Mutating a minibinder against a PEGA domain-containing protein

The target is a PEGA domain-containing protein from Ignavibacteria.

Here is its sequence, which may cover just one domain: MKKLILVVSFFCFLSCREDIVEYESKAGTGDVYVTSNPDGADIYLNGDRLGKTTPDSLIDLQAGIYSVRLKLLGYGEETIYVNLQSGQKRFINVTLGSD

And here is our starting minibinder: SNHHEEELMELVYDTISFFRNTKSARLRRIAIEFLMELARQNPRQRPRILRFVRMLLREEARRQQ

Here is the predicted structure of the unmutated complex.
């Protein structure tokens, strides 16, 4: 003789994760998000070519002042200076002027 | 405090401009999530920021066409 048992379990989603987990952003860091028009521009950070193209993100940067330079063949270069504060997210949208 | 609200709204407007001008759906989602967090942290500006979020979500729905 067998009994059928209905097990209803949900979960749980309960974000037991405590959400305050957002503190995990490292002290002293922030993020920069970059897009351009046209897209596909090479991204340079403090003069260093990152090997990334717009649109992209630069995550977990130590707080400080950065130059973000965008280069795309056939367009003028654009440089944006960002004073990135701890815990900050900065969103940069650049329109590139054609040469 | 007036300076705080001015800085907040500059972040909001920069984020909106980014949302409207990026071709990356993933980065648009990140921008929306950021705006929602700003609204949660700033009760005085929350209704206004959420109105922008609703507007941007409607724009995103139209992109699916």
């Amino acid at each position: 003789m067998k009994k059928l048992i209905l097990v209803v379990s949900f979960f749980c989603f309960l974000s037991c994760r405590e959400d305050i987990v957002e503190y995990e952003s490292k002290a002293g860091t922030g993020d920069v998000y970059v897009t351009s028009n046209p897209d596909g521009a090479d991204i340079y950070l403090n003069g260093d070519r990152l090997g990334k193209t717009t649109p992209d993100s630069l995550i977990d940067l130590q707080a400080g002042i950065y130059s973000v330079r965008l280069k795309l063949l056939g367009y003028g270069e654009e440089t944006i200076y960002v004073n990135l504060q701890s815990g900050q997210k900065r969103f940069i949208n650049v329109t590139l002027g054609s040469d | 405090s007036n300076h705080h609200e001015e800085e907040l709204m500059e972040l909001v407007y920069d984020t909106i401009s980014f949302f409207r001008n990026t071709k990356s759906a993933r980065l648009r989602r990140i921008a929306i999530e950021f705006l929602m967090e700003l609204a949660r942290q700033n009760p005085r500006q929350r209704p206004r920021i959420l109105r922008f979020v609703r507007m941007l979500l409607r724009e995103e729905a139209r992109r699916q066409q």

All structures and binding effects here are model predictions, and experiments might show something different.

We begin with N21Q in the binder's first helix and F34M in its second, a pair predicted to destabilize the complex greatly. In the parent sequence, our best design so far, N21 hydrogen bonds to target N37 and rests against N93, while F34 lies on target K89 and F91. The variant cannot be placed reliably, and either mutation could be responsible.

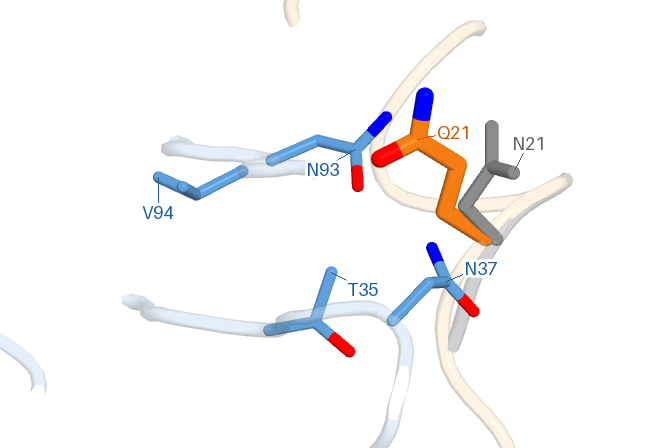
N21Q near target T35, N37, N93 and V94, overlaid on the parent pose, with the old side chain gray, the new one orange and target residues blue. The close-ups each come from a single predicted structure, whose polar contacts are dashed; the text counts only contacts that most of the models share.

Next comes N21R alone, which underperforms badly in silico. With no dependable pose, we can only infer that long, charged arginine is a poor substitute for the short amide beside target N37 and N93.

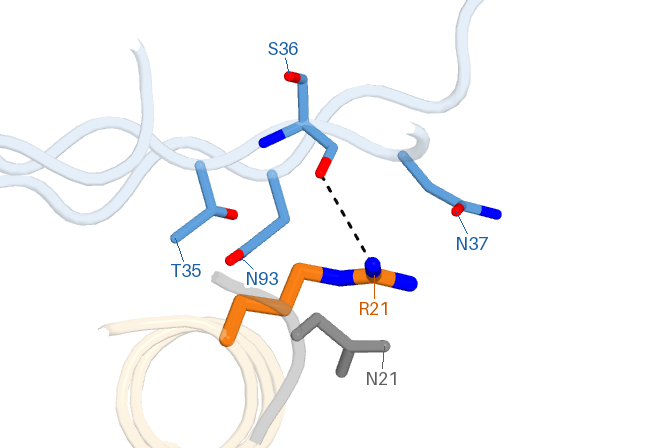
N21R with target T35, S36, N37 and N93.

With S17T, in the first helix, the design is much less likely to bind, by the model. Serine hydrogen bonds to target N93. Threonine keeps the hydroxyl, yet the pose becomes uncertain, perhaps because its extra methyl crowds the site or suits the helix less well.

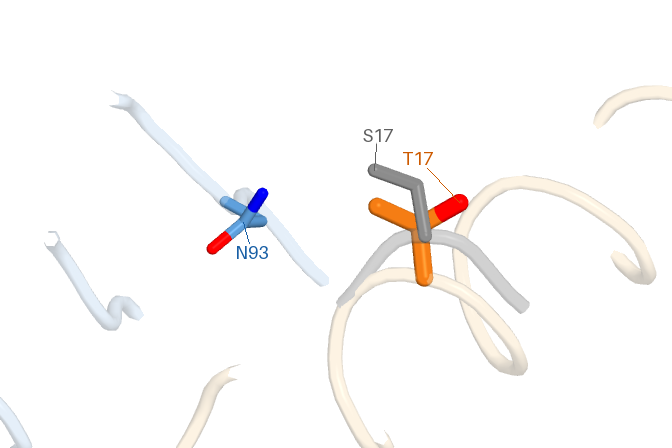
S17T beside target N93.

In the third helix, F52Y leaves the prediction essentially unchanged. The pose shifts, but neither ring keeps steady contact with the target, and the mutation is not carried forward.

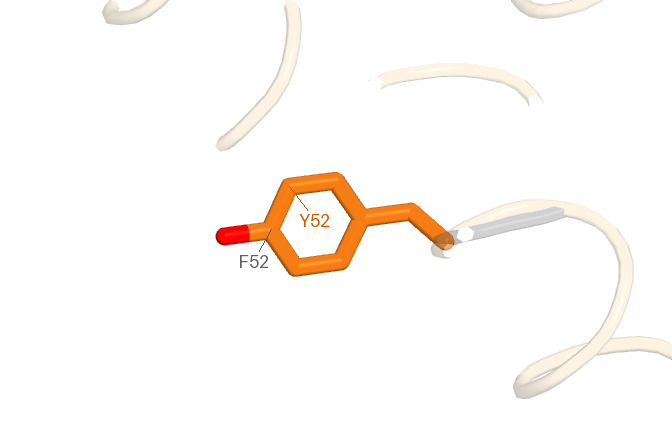
F52Y, with the old binder on the new pose and no target residue nearby.

Now take R29M, in the second helix. The predicted effect is strongly negative. R29 has no lasting target contact here, so the contacts do not explain why the model loses confidence in the pose.

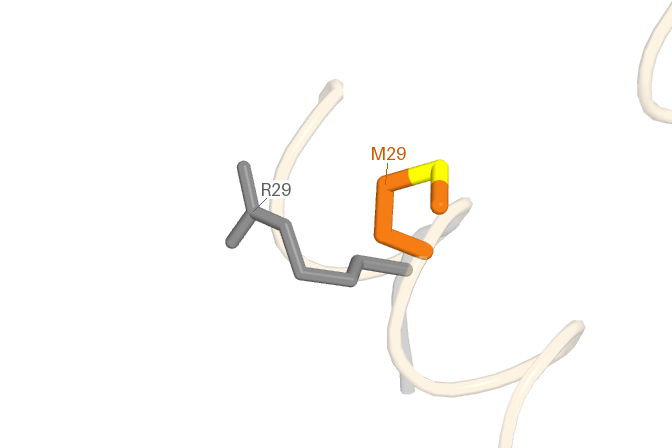
R29M on the parent pose, with no target residue nearby.

Combining R29M with F52Y also underperforms by a wide margin in silico. Neither original residue holds a target contact, and no clear pose emerges. The single mutations point to R29M as the likely cause.

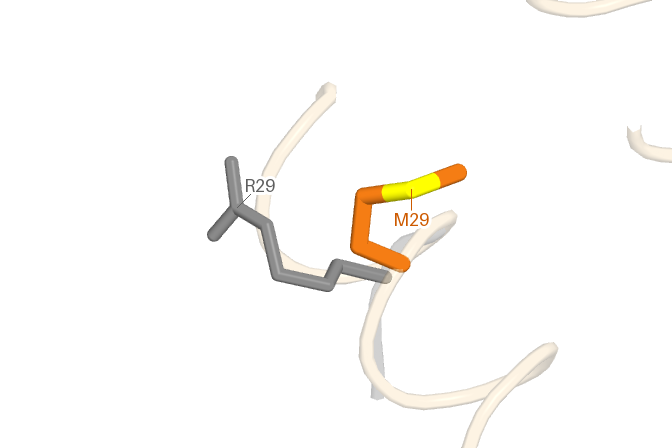
R29M from the double mutant on the parent pose, with no target residue in range.

Back in the first helix, F18Q is predicted to destabilize the complex severely. F18 spreads across target Y33, V34, T35, F91 and I92, a largely hydrophobic patch of strands. Polar glutamine probably cannot replace that packing, and the binder's placement becomes unreliable.

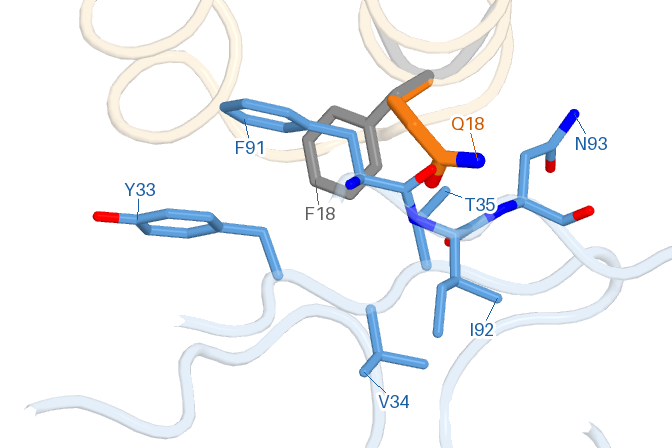
F18Q on the parent pose, among target Y33, V34, T35, F91 and I92.

The following step pairs S17Q with the loop mutation T22S, and the predicted effect is plainly negative. S17 hydrogen bonds to target N93, while T22 both bonds to and packs against target T35. Glutamine may be too long, or threonine's methyl may be missed, but the new pose is uncertain and we cannot separate the two.

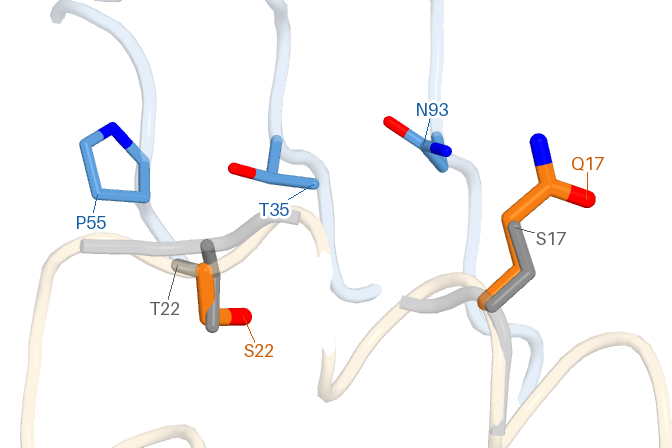
S17Q and T22S on the parent pose, with target T35, P55 and N93.

K23E, in the same loop, makes binding far less likely, by the model. Lysine lies against target D39. The variant has no trustworthy pose, but repulsion between glutamate and that aspartate is a reasonable inference.

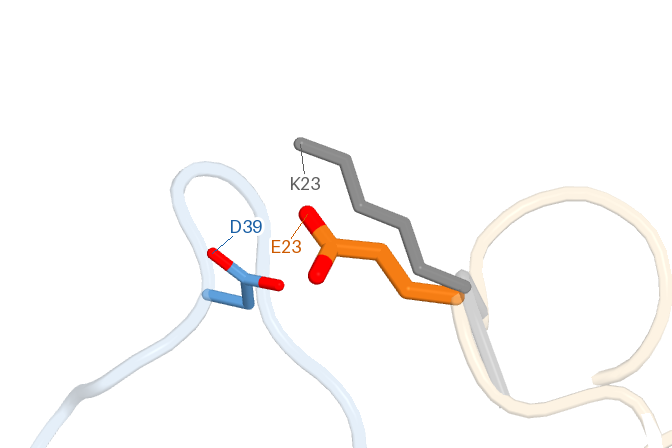
K23E on the parent pose, beside target D39.

In the second helix, I30E is predicted to stabilize the complex greatly, and it enters the parent sequence. Isoleucine touches target Y33 and F91, whereas glutamate keeps only Y33. Elsewhere, the binder's N21 backbone gains a hydrogen bond to target T35, and R29 meets target F13. Meanwhile T22 loses its bond to target T35, and K23 and S24 loosen from target D39 and P55. The local contacts do not explain the gain, which may come from this wider rearrangement.

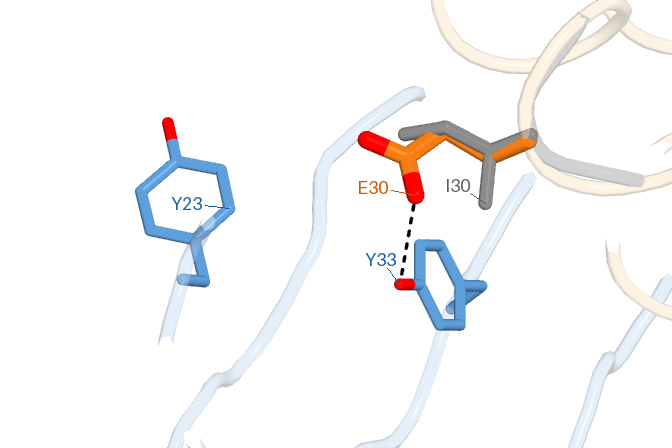
I30E with target Y23 and Y33, the old binder overlaid on the new pose.

On this background, N21D together with E60K, in the third helix, underperforms heavily in silico. N21 has its backbone bond to target T35 and leans on N93, while E60 touches target F10. Both mutations alter charge, and with the new pose unresolved, neither can be singled out.

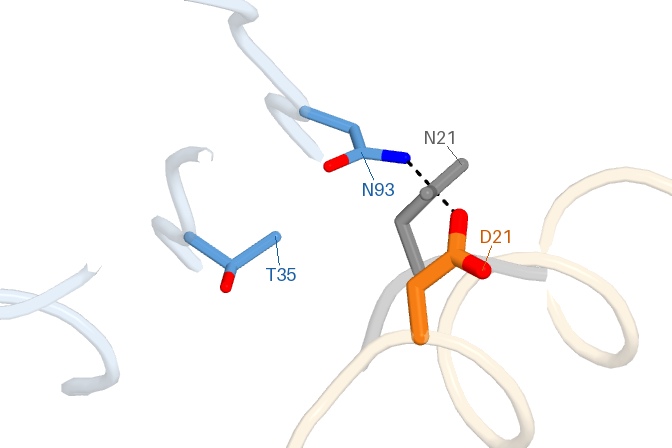
N21D with target T35 and N93.

For R29Y, the predicted effect is sharply negative. R29 now lies along target F10, F13 and L14. A ring might seem suited to such hydrophobic neighbors, but no convincing pose results, and the contacts offer no explanation.

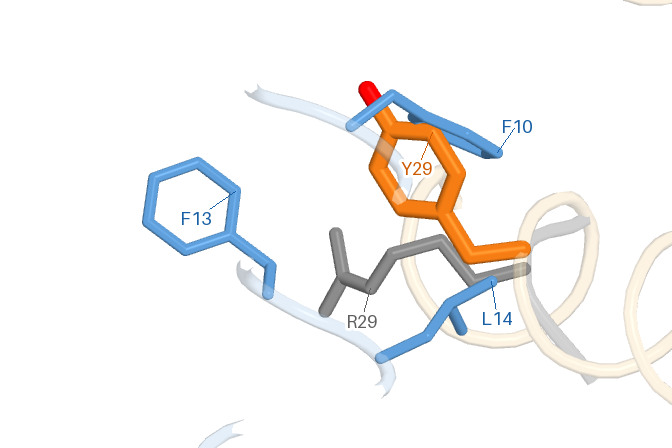
R29Y on the parent pose, with target F10, F13 and L14.

Pairing the loop mutation S24E with R29F leaves the design much less likely to bind, by the model. S24 only grazes target P55, R29 rests on that same hydrophobic stretch, and the variant's contacts are uncertain. The earlier replacements of R29 cast suspicion on R29F, though S24E may contribute.

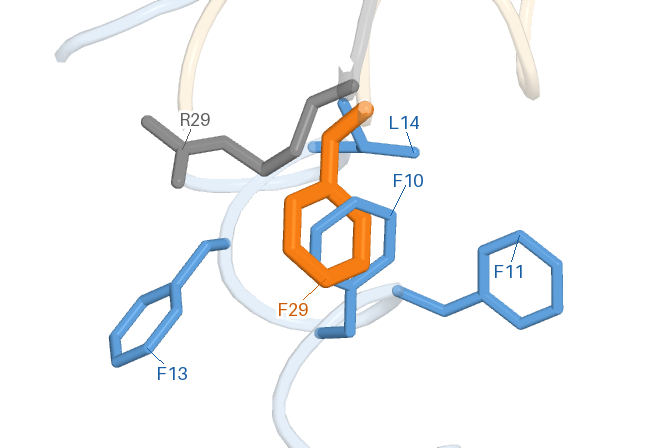
R29F on the parent pose, with target F10, F11, F13 and L14.

S17Q with E30K is predicted to destabilize the complex substantially. The parent's S17 bonds to target N93 and its E30 sits against target Y33, but the variant cannot be positioned with confidence. Reversing the charge may hurt, although S17Q also appears in an earlier unfavorable pair.

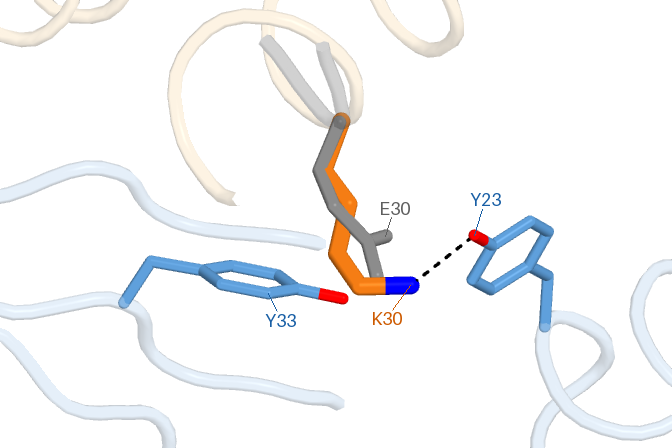
E30K with target Y23 and Y33.

Y13F removes a hydroxyl from the binder's first helix, and it underperforms markedly in silico. Y13 has no persistent partner on the target, so the contacts leave the loss of a clear pose unexplained.

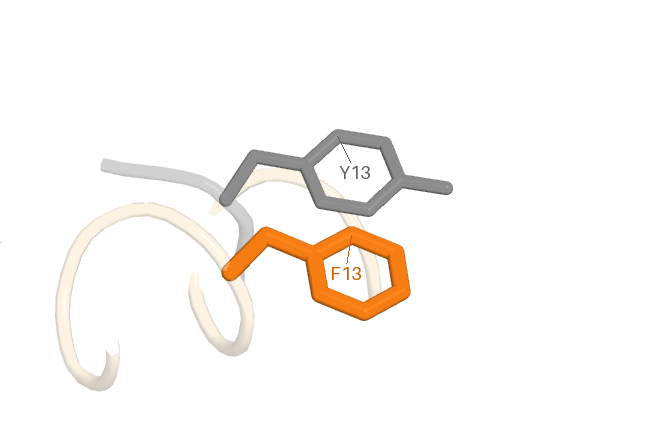
Y13F, with no target residue close enough to draw.

With F34L, in the second helix, the predicted effect is large and negative. F34 covers target K89 and F91. Leucine is also hydrophobic but yields no reliable pose, which suggests that the ring's size or flat face matters.

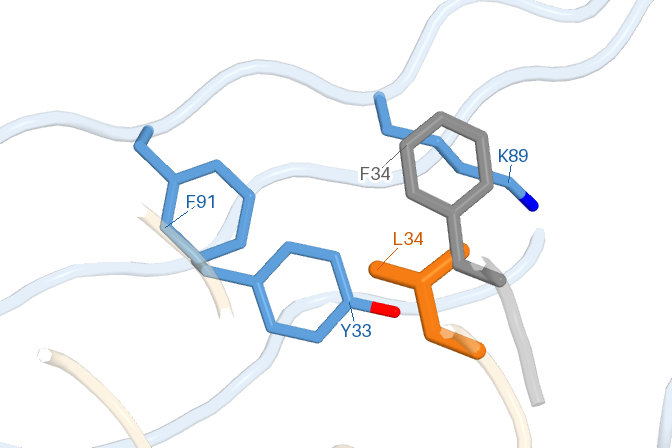
F34L with target Y33, K89 and F91.

L27F, in the same helix, outperforms the parent sequence in silico and is carried forward. Leucine contacts target Y33, P55 and D56. Phenylalanine keeps these and reaches S57, so it may fill the site better. The pose also shifts: F18 regains target I92, T22 recovers its hydrogen bond to target T35, and R29 leaves target F10, F13 and L14.

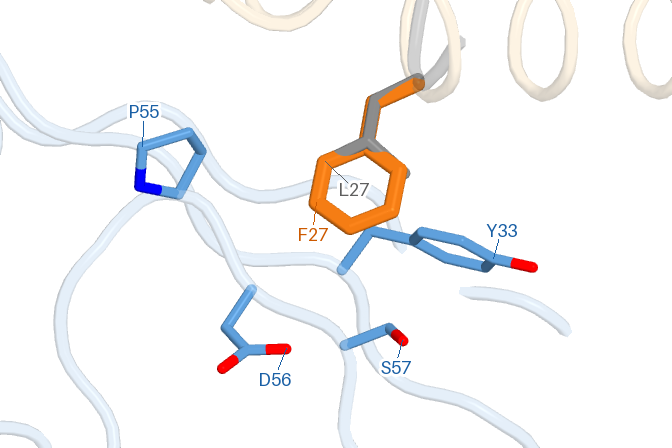
L27F with target Y33, P55, D56 and S57.

In the first helix, F18W makes binding far less likely, by the model. F18 sits on its patch around target Y33 and F91, while the tryptophan variant has no well-defined placement. Taken with F18Q, this suggests a site that needs both hydrophobicity and a particular size.

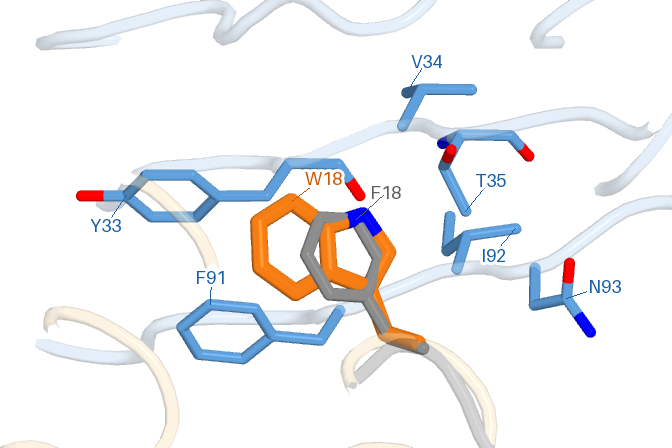
F18W on the parent pose, among target Y33, V34, T35, F91 and I92.

D14E in the first helix, together with K23R in the loop, is predicted to stabilize the complex, and both are kept. E14 preserves aspartate's salt bridge to target R90 and adds packing against F91 and I92. R23 forms a salt bridge with target D39, which lysine merely touches in the parent sequence. Longer reach with the same charge may help at either position, but the credit belongs to the pair.

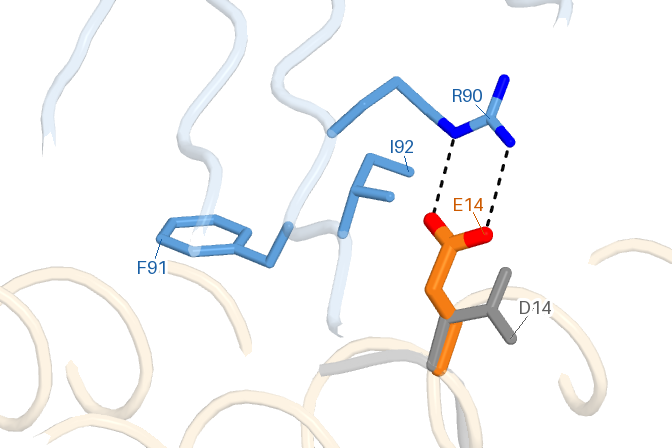
D14E with target R90, F91 and I92.

The best design overall carries D14E, K23R, L27F and I30E. It far outperforms the starting design in silico, and its interface is predicted with confidence.

Here is its sequence: SNHHEEELMELVYETISFFRNTRSARFRREAIEFLMELARQNPRQRPRILRFVRMLLREEARRQQ

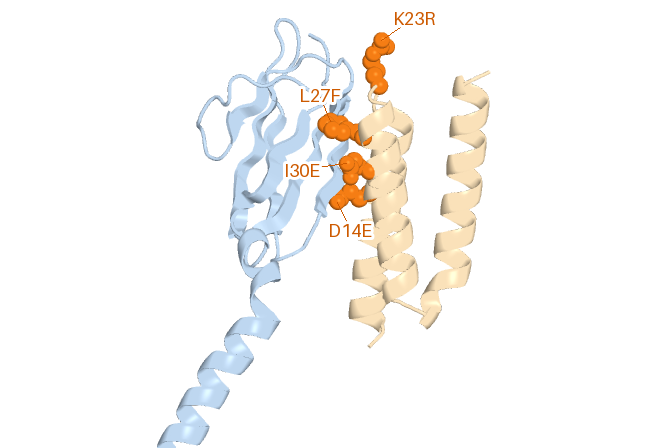
The final complex, with the target pale blue, the binder pale orange and the side chains changed by D14E, K23R, L27F and I30E as orange spheres.

So what does this target want from a binder? The predictions favor aromatic packing on the strands around its Y33 and F91. Binder F18, F27 and F34 supply it, supported by T15 and A31. At position 30 they favor glutamate over isoleucine, and in the final model it touches both of those target rings.

Around that core, they favor complementary charges, with binder E14 facing target R90 and binder R23 facing target D39. They also favor short polar side chains, with binder S17 and N21 at target N93, and binder T22 at target T35. They argue against an acid at binder position 23, glutamine or tryptophan at 18, leucine at 34, and bulkier residues at 17 or 21. And they favor keeping the binder's Y13 and R29, even though neither steadily contacts the target in the final model.